Target, a very-short-patch-repair endonuclease from the FCB group: MTKKQIIEIARQLRKQQTVSERKLWEILRGRKFLGLKFLRQHPIIYICNDKLHFFIADFYCAEKKIVLELDGKVHDSQKDRDQMRDYIINSMGLKVLRIKNEELLDIELVLERIKNFIESV

Starting binder, a nanobody (VHH): EVQLLESGGGEVQPGGSLRLSCAASGFTFSRYFMSWYRQAPGKQREWVSTIFPSGITEYAESVKGRFTISRDNAKNTLYLQMSSLRAEDTAVYYCAAIDHRRWVGVPKDESDPKYWGQGTLVTVKP

The nanobody's CDR1 and CDR2 lay against a stretch of the target from Met1 to Glu21, including the hydrophobic Ile9 and Leu13. CDR3 reached across the target's strands to a charged helix bearing Arg81, Asp82 and Arg85. All structures were models, and effects on binding were predicted from them rather than measured. Numbering is sequential along each chain, with no antibody scheme, and residues are the binder's unless assigned to the target.

## Candidate 1: Phe52Tyr/Lys114Arg

Phe52 in CDR2 rested on target Met1 and Ile9, while Lys114 in CDR3 grazed target Gln78. Phe52Tyr/Lys114Arg appeared beneficial to predicted binding, and this candidate became the parent. Tyr52 kept both contacts, and Arg114 formed a salt bridge with target Asp71 and a hydrogen bond to target His75. Arg31 also gained contacts. The added polar bonds may have helped, but neither change was tested alone.

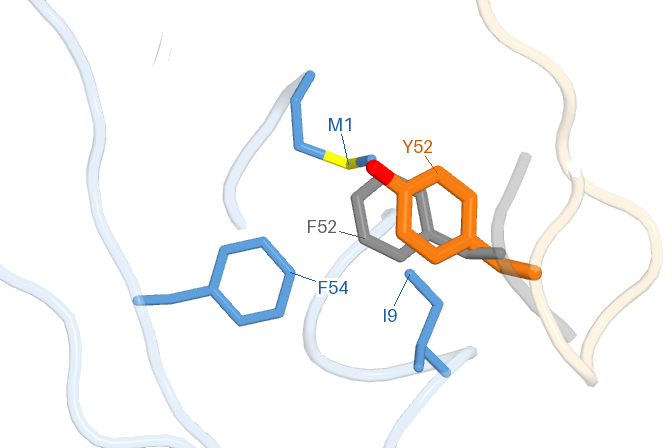
Phe52Tyr, with the old side chain gray, the new one orange, and target Met1, Ile9 and Phe54 blue. The close-ups each come from a single predicted structure, whose polar contacts are dashed; a bond that most other predictions lack is treated as absent in the text.

## Candidate 2: Ile56Met/Glu58Val

In CDR2, Ile56 touched target Gln5 and Glu58 touched target Met1. Due to Ile56Met/Glu58Val, the modelled interaction was undermined. Met56 reached both target residues, but Val58 had no lasting partner and the Arg114 salt bridge disappeared. Methionine's extra reach apparently could not offset those losses.

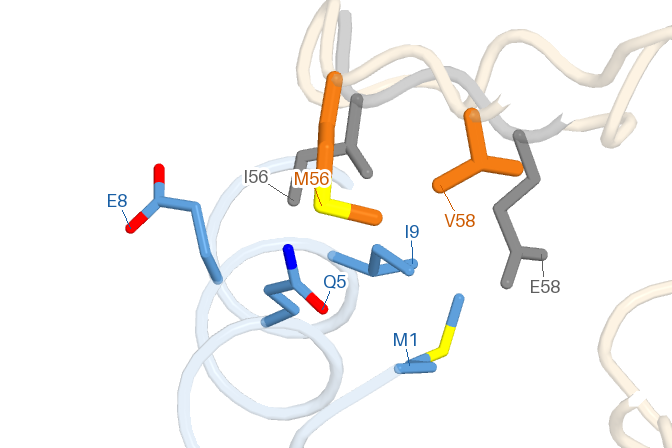
Ile56Met/Glu58Val beside target Met1, Gln5, Glu8 and Ile9.

## Candidate 3: Arg114His

Arg114 bonded to target Asp71 and His75. Carrying Arg114His, the complex was predicted to be about as stable as the parent, which was retained. His114 lay against target Gln78 and hydrogen-bonded to it, and Arg101 picked up target Glu69. The salt bridge therefore seemed replaceable by other contacts.

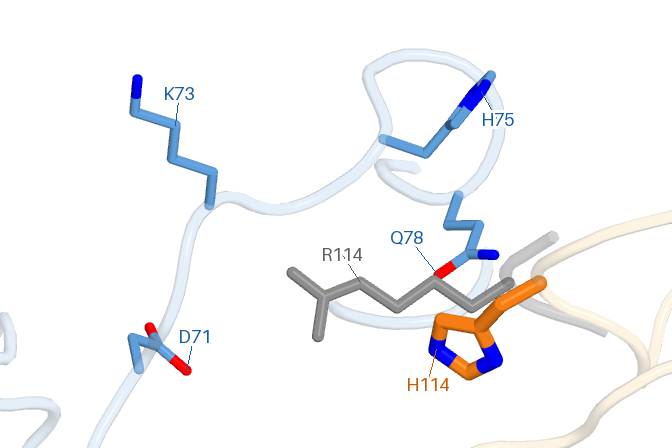
Arg114His among target Asp71, Lys73, His75 and Gln78.

## Candidate 4: Glu58Leu

Glu58 sat against Met1, the first residue of the target chain. Glu58Leu appeared highly detrimental to predicted binding. The binder could not be placed reliably, so no new contacts could be read. Leucine offers a hydrophobic surface but no carboxylate, suggesting that glutamate supplied more than simple packing against methionine.

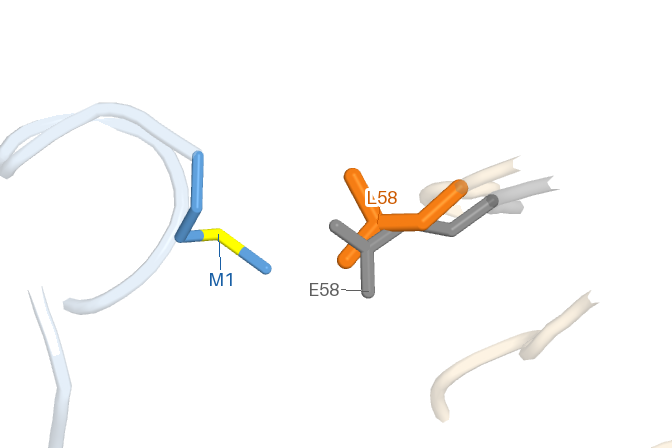
Glu58Leu next to target Met1.

## Candidate 5: Arg31Tyr/Pro107Glu

Arg31 in CDR1 hydrogen-bonded to the backbone of target Leu13 and Gln16, touched target Thr18 and paired with target Glu21. Pro107 in CDR3 met target Lys51. With Arg31Tyr/Pro107Glu, the computed strength of the interaction was essentially undisturbed, and neither change was kept. Tyr31 hydrogen-bonded to target Glu21 and Gln41, and Glu107 to target Asn49. These gains may have balanced the losses, which included bonds from His100 and Arg101 to the target backbone.

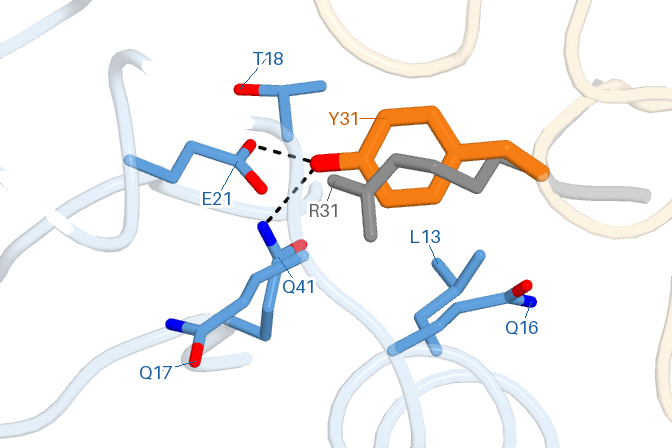
Arg31Tyr with target Leu13, Gln16, Thr18, Glu21 and Gln41.

## Candidate 6: Arg102Met

Arg102 in CDR3 touched target Gln78 and formed a salt bridge with target Asp82. Carrying Arg102Met, the modelled complex appeared about as stable as the parent, so arginine stayed. Met102 leaned on target Asp82 without pairing charges. Salt bridges often yield little once the cost of shedding water is paid, which may have applied here.

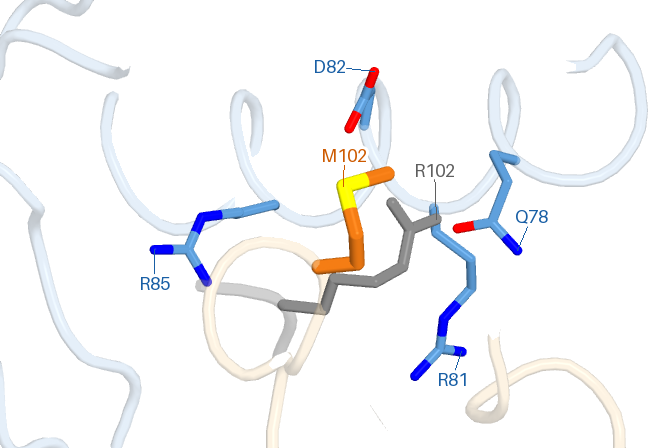
Arg102Met near target Gln78, Arg81, Asp82 and Arg85.

## Candidate 7: Phe33Met

Phe33 in CDR1 spanned target Ile9 and Phe54. Phe33Met was predicted to be severely detrimental to binding. Met33 reached only target Phe54, His100 lost its backbone bond with target Ile56, and Lys108 came near the similarly charged target Lys51. A rigid aromatic ring probably filled this hydrophobic space between helix and strand better than a flexible chain.

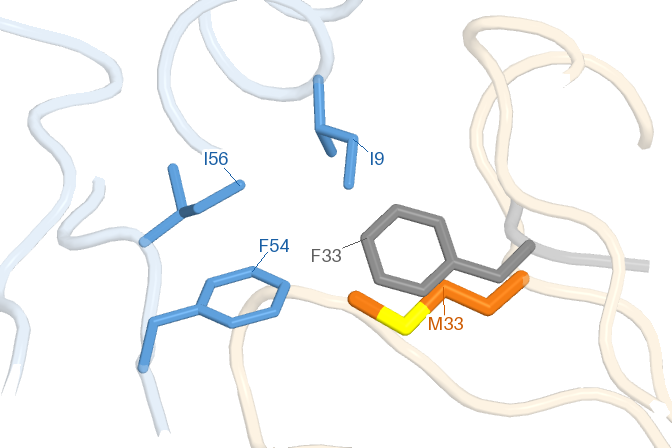
Phe33Met with target Ile9, Phe54 and Ile56.

## Candidate 8: Tyr52Arg/Pro53Gly

Tyr52 covered target Met1 and Ile9, and its neighbour Pro53 met target Leu13. Due to Tyr52Arg/Pro53Gly, the predicted interaction was greatly undermined. No trustworthy arrangement of the complex emerged. Putting charge against a hydrophobic patch and loosening the loop with glycine were both plausible causes.

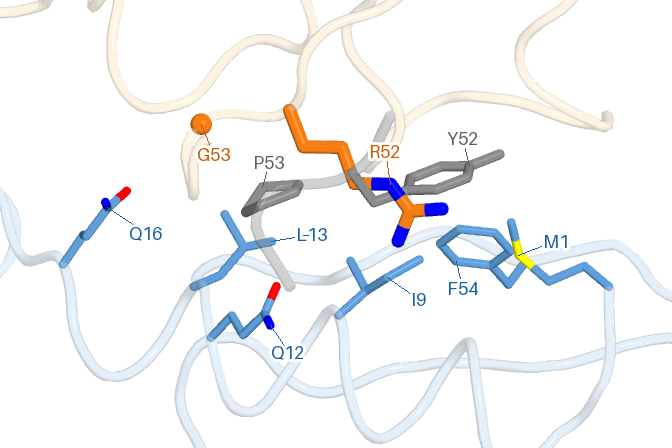
Tyr52Arg/Pro53Gly near target Met1, Ile9, Leu13 and Phe54.

## Candidate 9: Tyr52Lys

Here Tyr52, on target Met1 and Ile9, was replaced with Pro53 left intact. Carrying Tyr52Lys, the complex was predicted to be far less stable than the parent. Its geometry was again uncertain. Exchanging the ring for a flexible, positive side chain was thus damaging by itself, probably because this patch needed a broad nonpolar face.

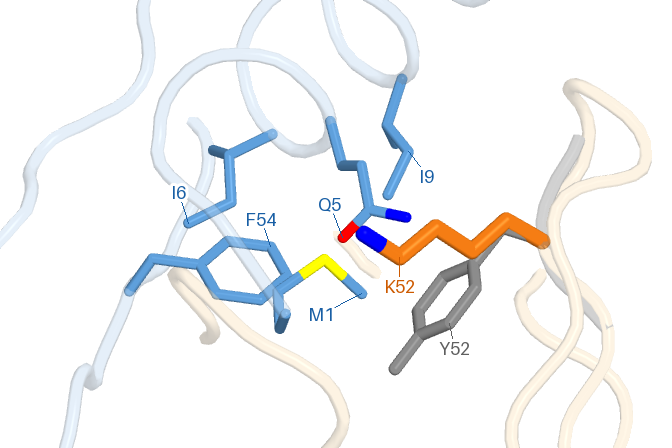
Tyr52Lys, laid onto the parent's pose, with target Met1, Gln5, Ile6, Ile9 and Phe54.

## Candidate 10: Ser30Gly/Pro53Val

Ser30 in CDR1 hydrogen-bonded to target Gln16, and Pro53 rested on target Leu13. Ser30Gly/Pro53Val appeared beneficial to computed binding, and both changes entered the parent. Gly30 only brushed target Gln16, while Val53 preserved the leucine contact. In CDR3, Val106 gained target Met1 and Phe54, and Asp109 paired with target Lys51, although His100 lost its bond to target Gln41. The benefit may have come from the loops settling differently, since neither changed residue gained a partner.

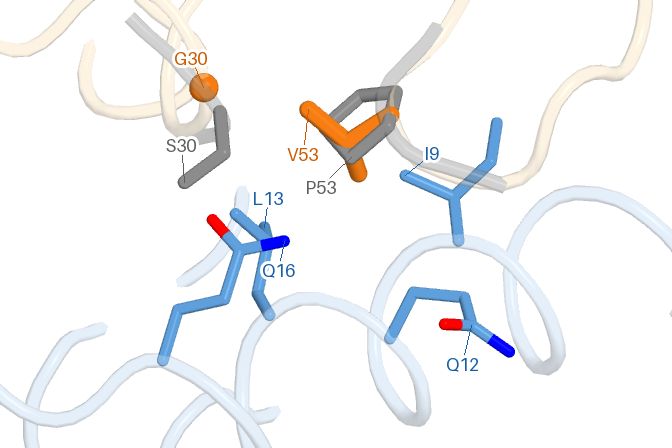
Ser30Gly/Pro53Val alongside target Ile9, Gln12, Leu13 and Gln16.

## Candidate 11: Glu58Val/Val104Ser

Glu58 contacted target Met1, while Val104 in CDR3 lay on target Phe54 and shared a backbone hydrogen bond with it. Due to Glu58Val/Val104Ser, the modelled interaction was badly undermined. Val58 made no persistent contact. Ser104 still touched target Phe54 but lacked the backbone bond, and Trp103 left target Ile44 and His53. Losses in both loops may have contributed.

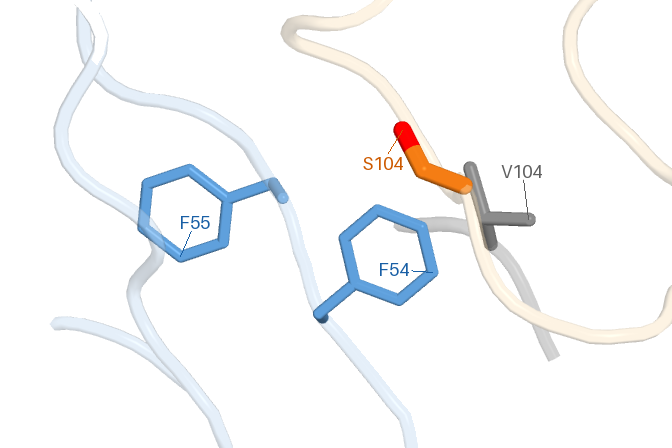
Val104Ser beside target Phe54 and Phe55.

## Candidate 12: Ile56Tyr/Glu58Leu

Ile56 and Glu58 met target Gln5 and Met1, respectively. Carrying Ile56Tyr/Glu58Leu, the computed complex appeared much less stable than the parent. Tyr56 covered both target residues, Leu58 held neither, and His100 lost its backbone bond with target Ile56. Since Glu58Leu alone had harmed an earlier parent, it was the likelier cause.

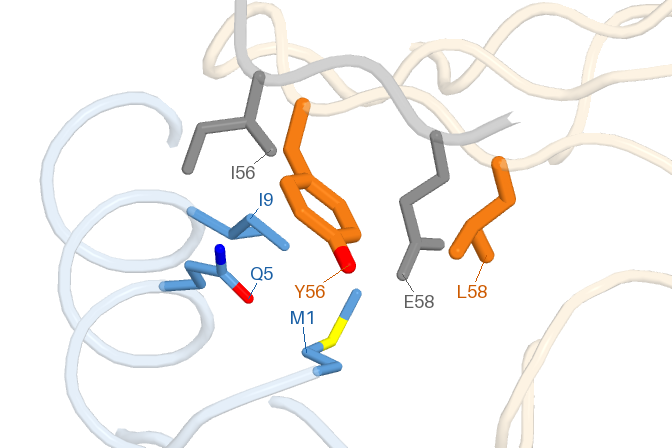
Ile56Tyr/Glu58Leu with target Met1, Gln5 and Ile9.

## Candidate 13: Glu58Gly/Val106Ile

Glu58 and Val106 both touched target Met1. Val106 also lay against target Leu52 and Phe54, pairing backbones with the former. Glu58Gly/Val106Ile appeared strongly detrimental to predicted binding. Gly58 had no stable contact, Ile106 merely skimmed target His53, and Trp103 lost part of its hold. The larger isoleucine may have displaced CDR3, but its effect could not be separated from removing the glutamate.

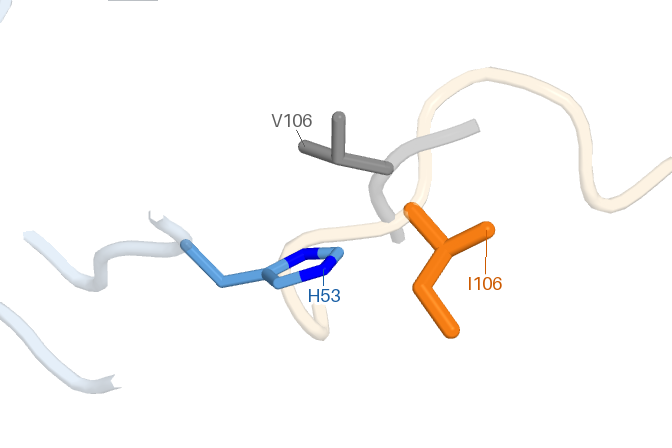
Val106Ile near target His53, with the parent laid onto the new pose.

## Candidate 14: Gly30Tyr/Val53Gln

Gly30 scarcely reached target Gln16, and Val53 sat on target Leu13. Due to Gly30Tyr/Val53Gln, the predicted interaction was weakened. Tyr30 settled against target Gln16 and Gln53 retained the leucine, but Arg31 approached the positive target Arg40, and Trp103 lost contacts including target Ile44 and Phe54. Added bulk may have shifted the binder, and polar glutamine may have suited leucine less well than valine did.

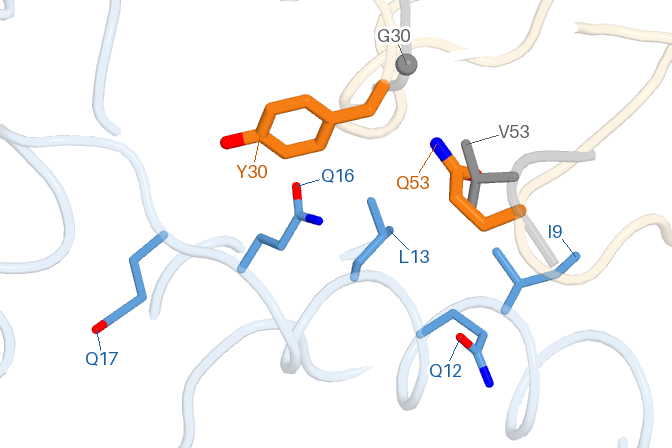
Gly30Tyr/Val53Gln by target Ile9, Gln12, Leu13, Gln16 and Gln17.

## Candidate 15: Asp99Gly/Arg102Lys

Asp99 in CDR3 had no consistent target partner, and Arg102 in this parent leaned on target Arg81. Carrying Asp99Gly/Arg102Lys, the modelled complex appeared far less stable than the parent. Lys102 and Arg101 gained salt bridges to target Asp82 and Asp58, respectively, while Val106 lost its packing against target Leu52 and Phe54. These contacts did not readily explain so large a drop. As position 102 had earlier tolerated methionine, one possibility was that Asp99 supported the loop's shape.

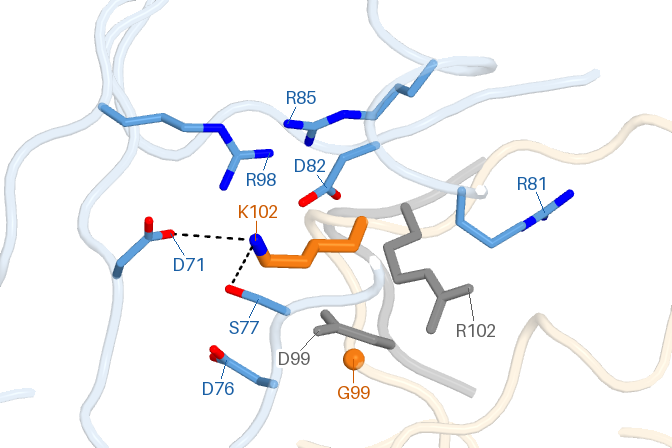
Asp99Gly/Arg102Lys with target Asp71, Arg81, Asp82, Arg85 and Arg98.

## Candidate 16: Glu58Asp

Glu58, against target Met1, was shortened by one methylene group with its charge preserved. Glu58Asp appeared detrimental to computed binding. The aspartate made no steady contact, and Trp103 lost target Ile44, Phe55 and a bond to the target backbone. Negative charge alone seemed insufficient without glutamate's reach.

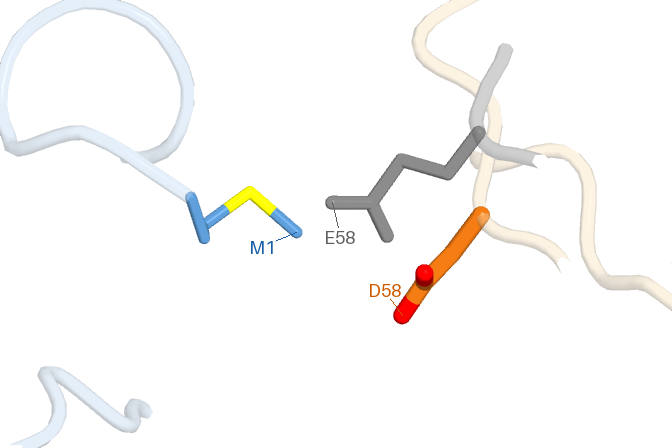
Glu58Asp beside target Met1.

## Candidate 17: Trp103Phe

Trp103 in CDR3 touched target Ile44, Tyr46, His53, Phe54, Phe55, Arg85, Ile88 and Ile89, and hydrogen-bonded to the backbone of that arginine. Due to Trp103Phe, the predicted interaction was reinforced, and this candidate became the parent. Phe103 retained only target Phe54. Elsewhere, His100 regained target Gln41, Arg102 paired with target Asp71 and Val104 reached target Arg81, though His100 and Val104 lost backbone bonds and Phe33 left target Phe54. The smaller ring may have let CDR3 sit more comfortably, but the contacts alone did not explain the gain.

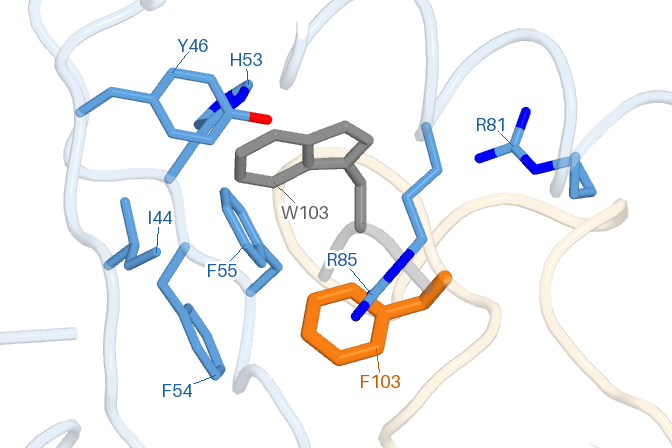
Trp103Phe among target Ile44, Tyr46, His53, Phe54, Phe55, Arg81 and Arg85.

## Candidate 18: Phe103Tyr/Gly105Leu

Phe103 rested on target Phe54, while the Gly105 backbone bonded to target Tyr46 and to the backbone of target Phe54. Carrying Phe103Tyr/Gly105Leu, the complex was predicted to be less stable than the parent. Both new residues made only glancing contacts, Tyr103 around target Phe54 and Arg85, and Leu105 around target Tyr46 and His53. Val104 lost target Met84. The added hydroxyl, the leucine side chain or both may have kept the loop from lying close to the strand.

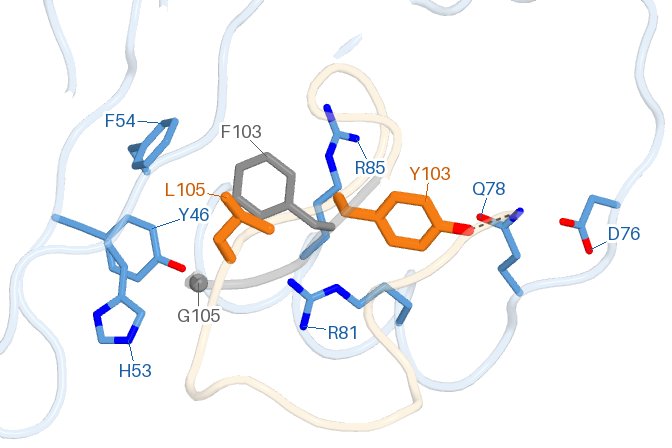
Phe103Tyr/Gly105Leu near target Tyr46, His53, Phe54, Arg81 and Arg85.

## The resulting design

Candidate 17 was the best overall, carrying Ser30Gly/Phe52Tyr/Pro53Val/Trp103Phe/Lys114Arg. Its predicted binding was far better than that of the starting design, and its interface was modelled with confidence.

Its sequence: EVQLLESGGGEVQPGGSLRLSCAASGFTFGRYFMSWYRQAPGKQREWVSTIYVSGITEYAESVKGRFTISRDNAKNTLYLQMSSLRAEDTAVYYCAAIDHRRFVGVPKDESDPRYWGQGTLVTVKP

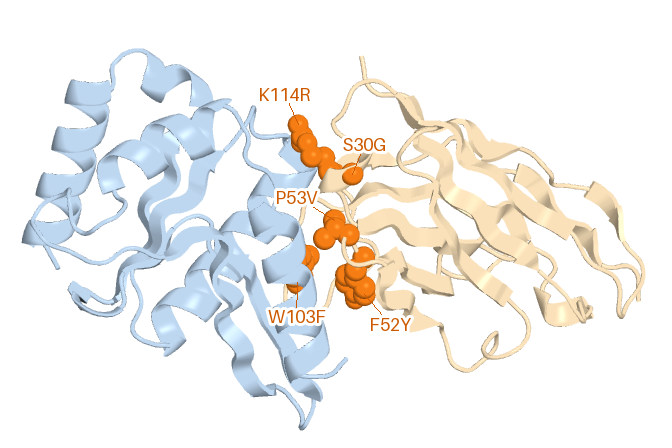
The whole final complex, with the target pale blue, the binder pale orange and side chains that differ from the start as orange spheres.

## What the target wanted

On the hydrophobic patch formed by target Met1, Ile9 and Leu13, the predictions favored aromatic rings at binder positions 33 and 52 and a compact nonpolar residue at 53, where valine did best in company with Gly30. They favored glutamate at 58, which in the best design both touched target Met1 and hydrogen-bonded to its backbone. Every candidate that replaced it fared worse, even with aspartate.

In CDR3, the predictions favored phenylalanine over tryptophan at 103, against target Phe54, despite tryptophan's wider contacts. Asp99, Val104, Gly105 and Val106 seemed best retained, although each was changed only as part of a pair. His100 and Arg101 bonded to target Gln41, Leu70 and Arg85 but were never varied. The arginines at 31, 102 and 114 reached acidic target residues, yet candidates with tyrosine, methionine and histidine there, respectively, held level with their parent.

The predictions argued against methionine at 33, positive charge at 52 and a shorter or nonpolar residue at 58. More tentatively, they discouraged extra bulk at 30 and 53, and at 105 and 106, where CDR3 ran along the target's strand.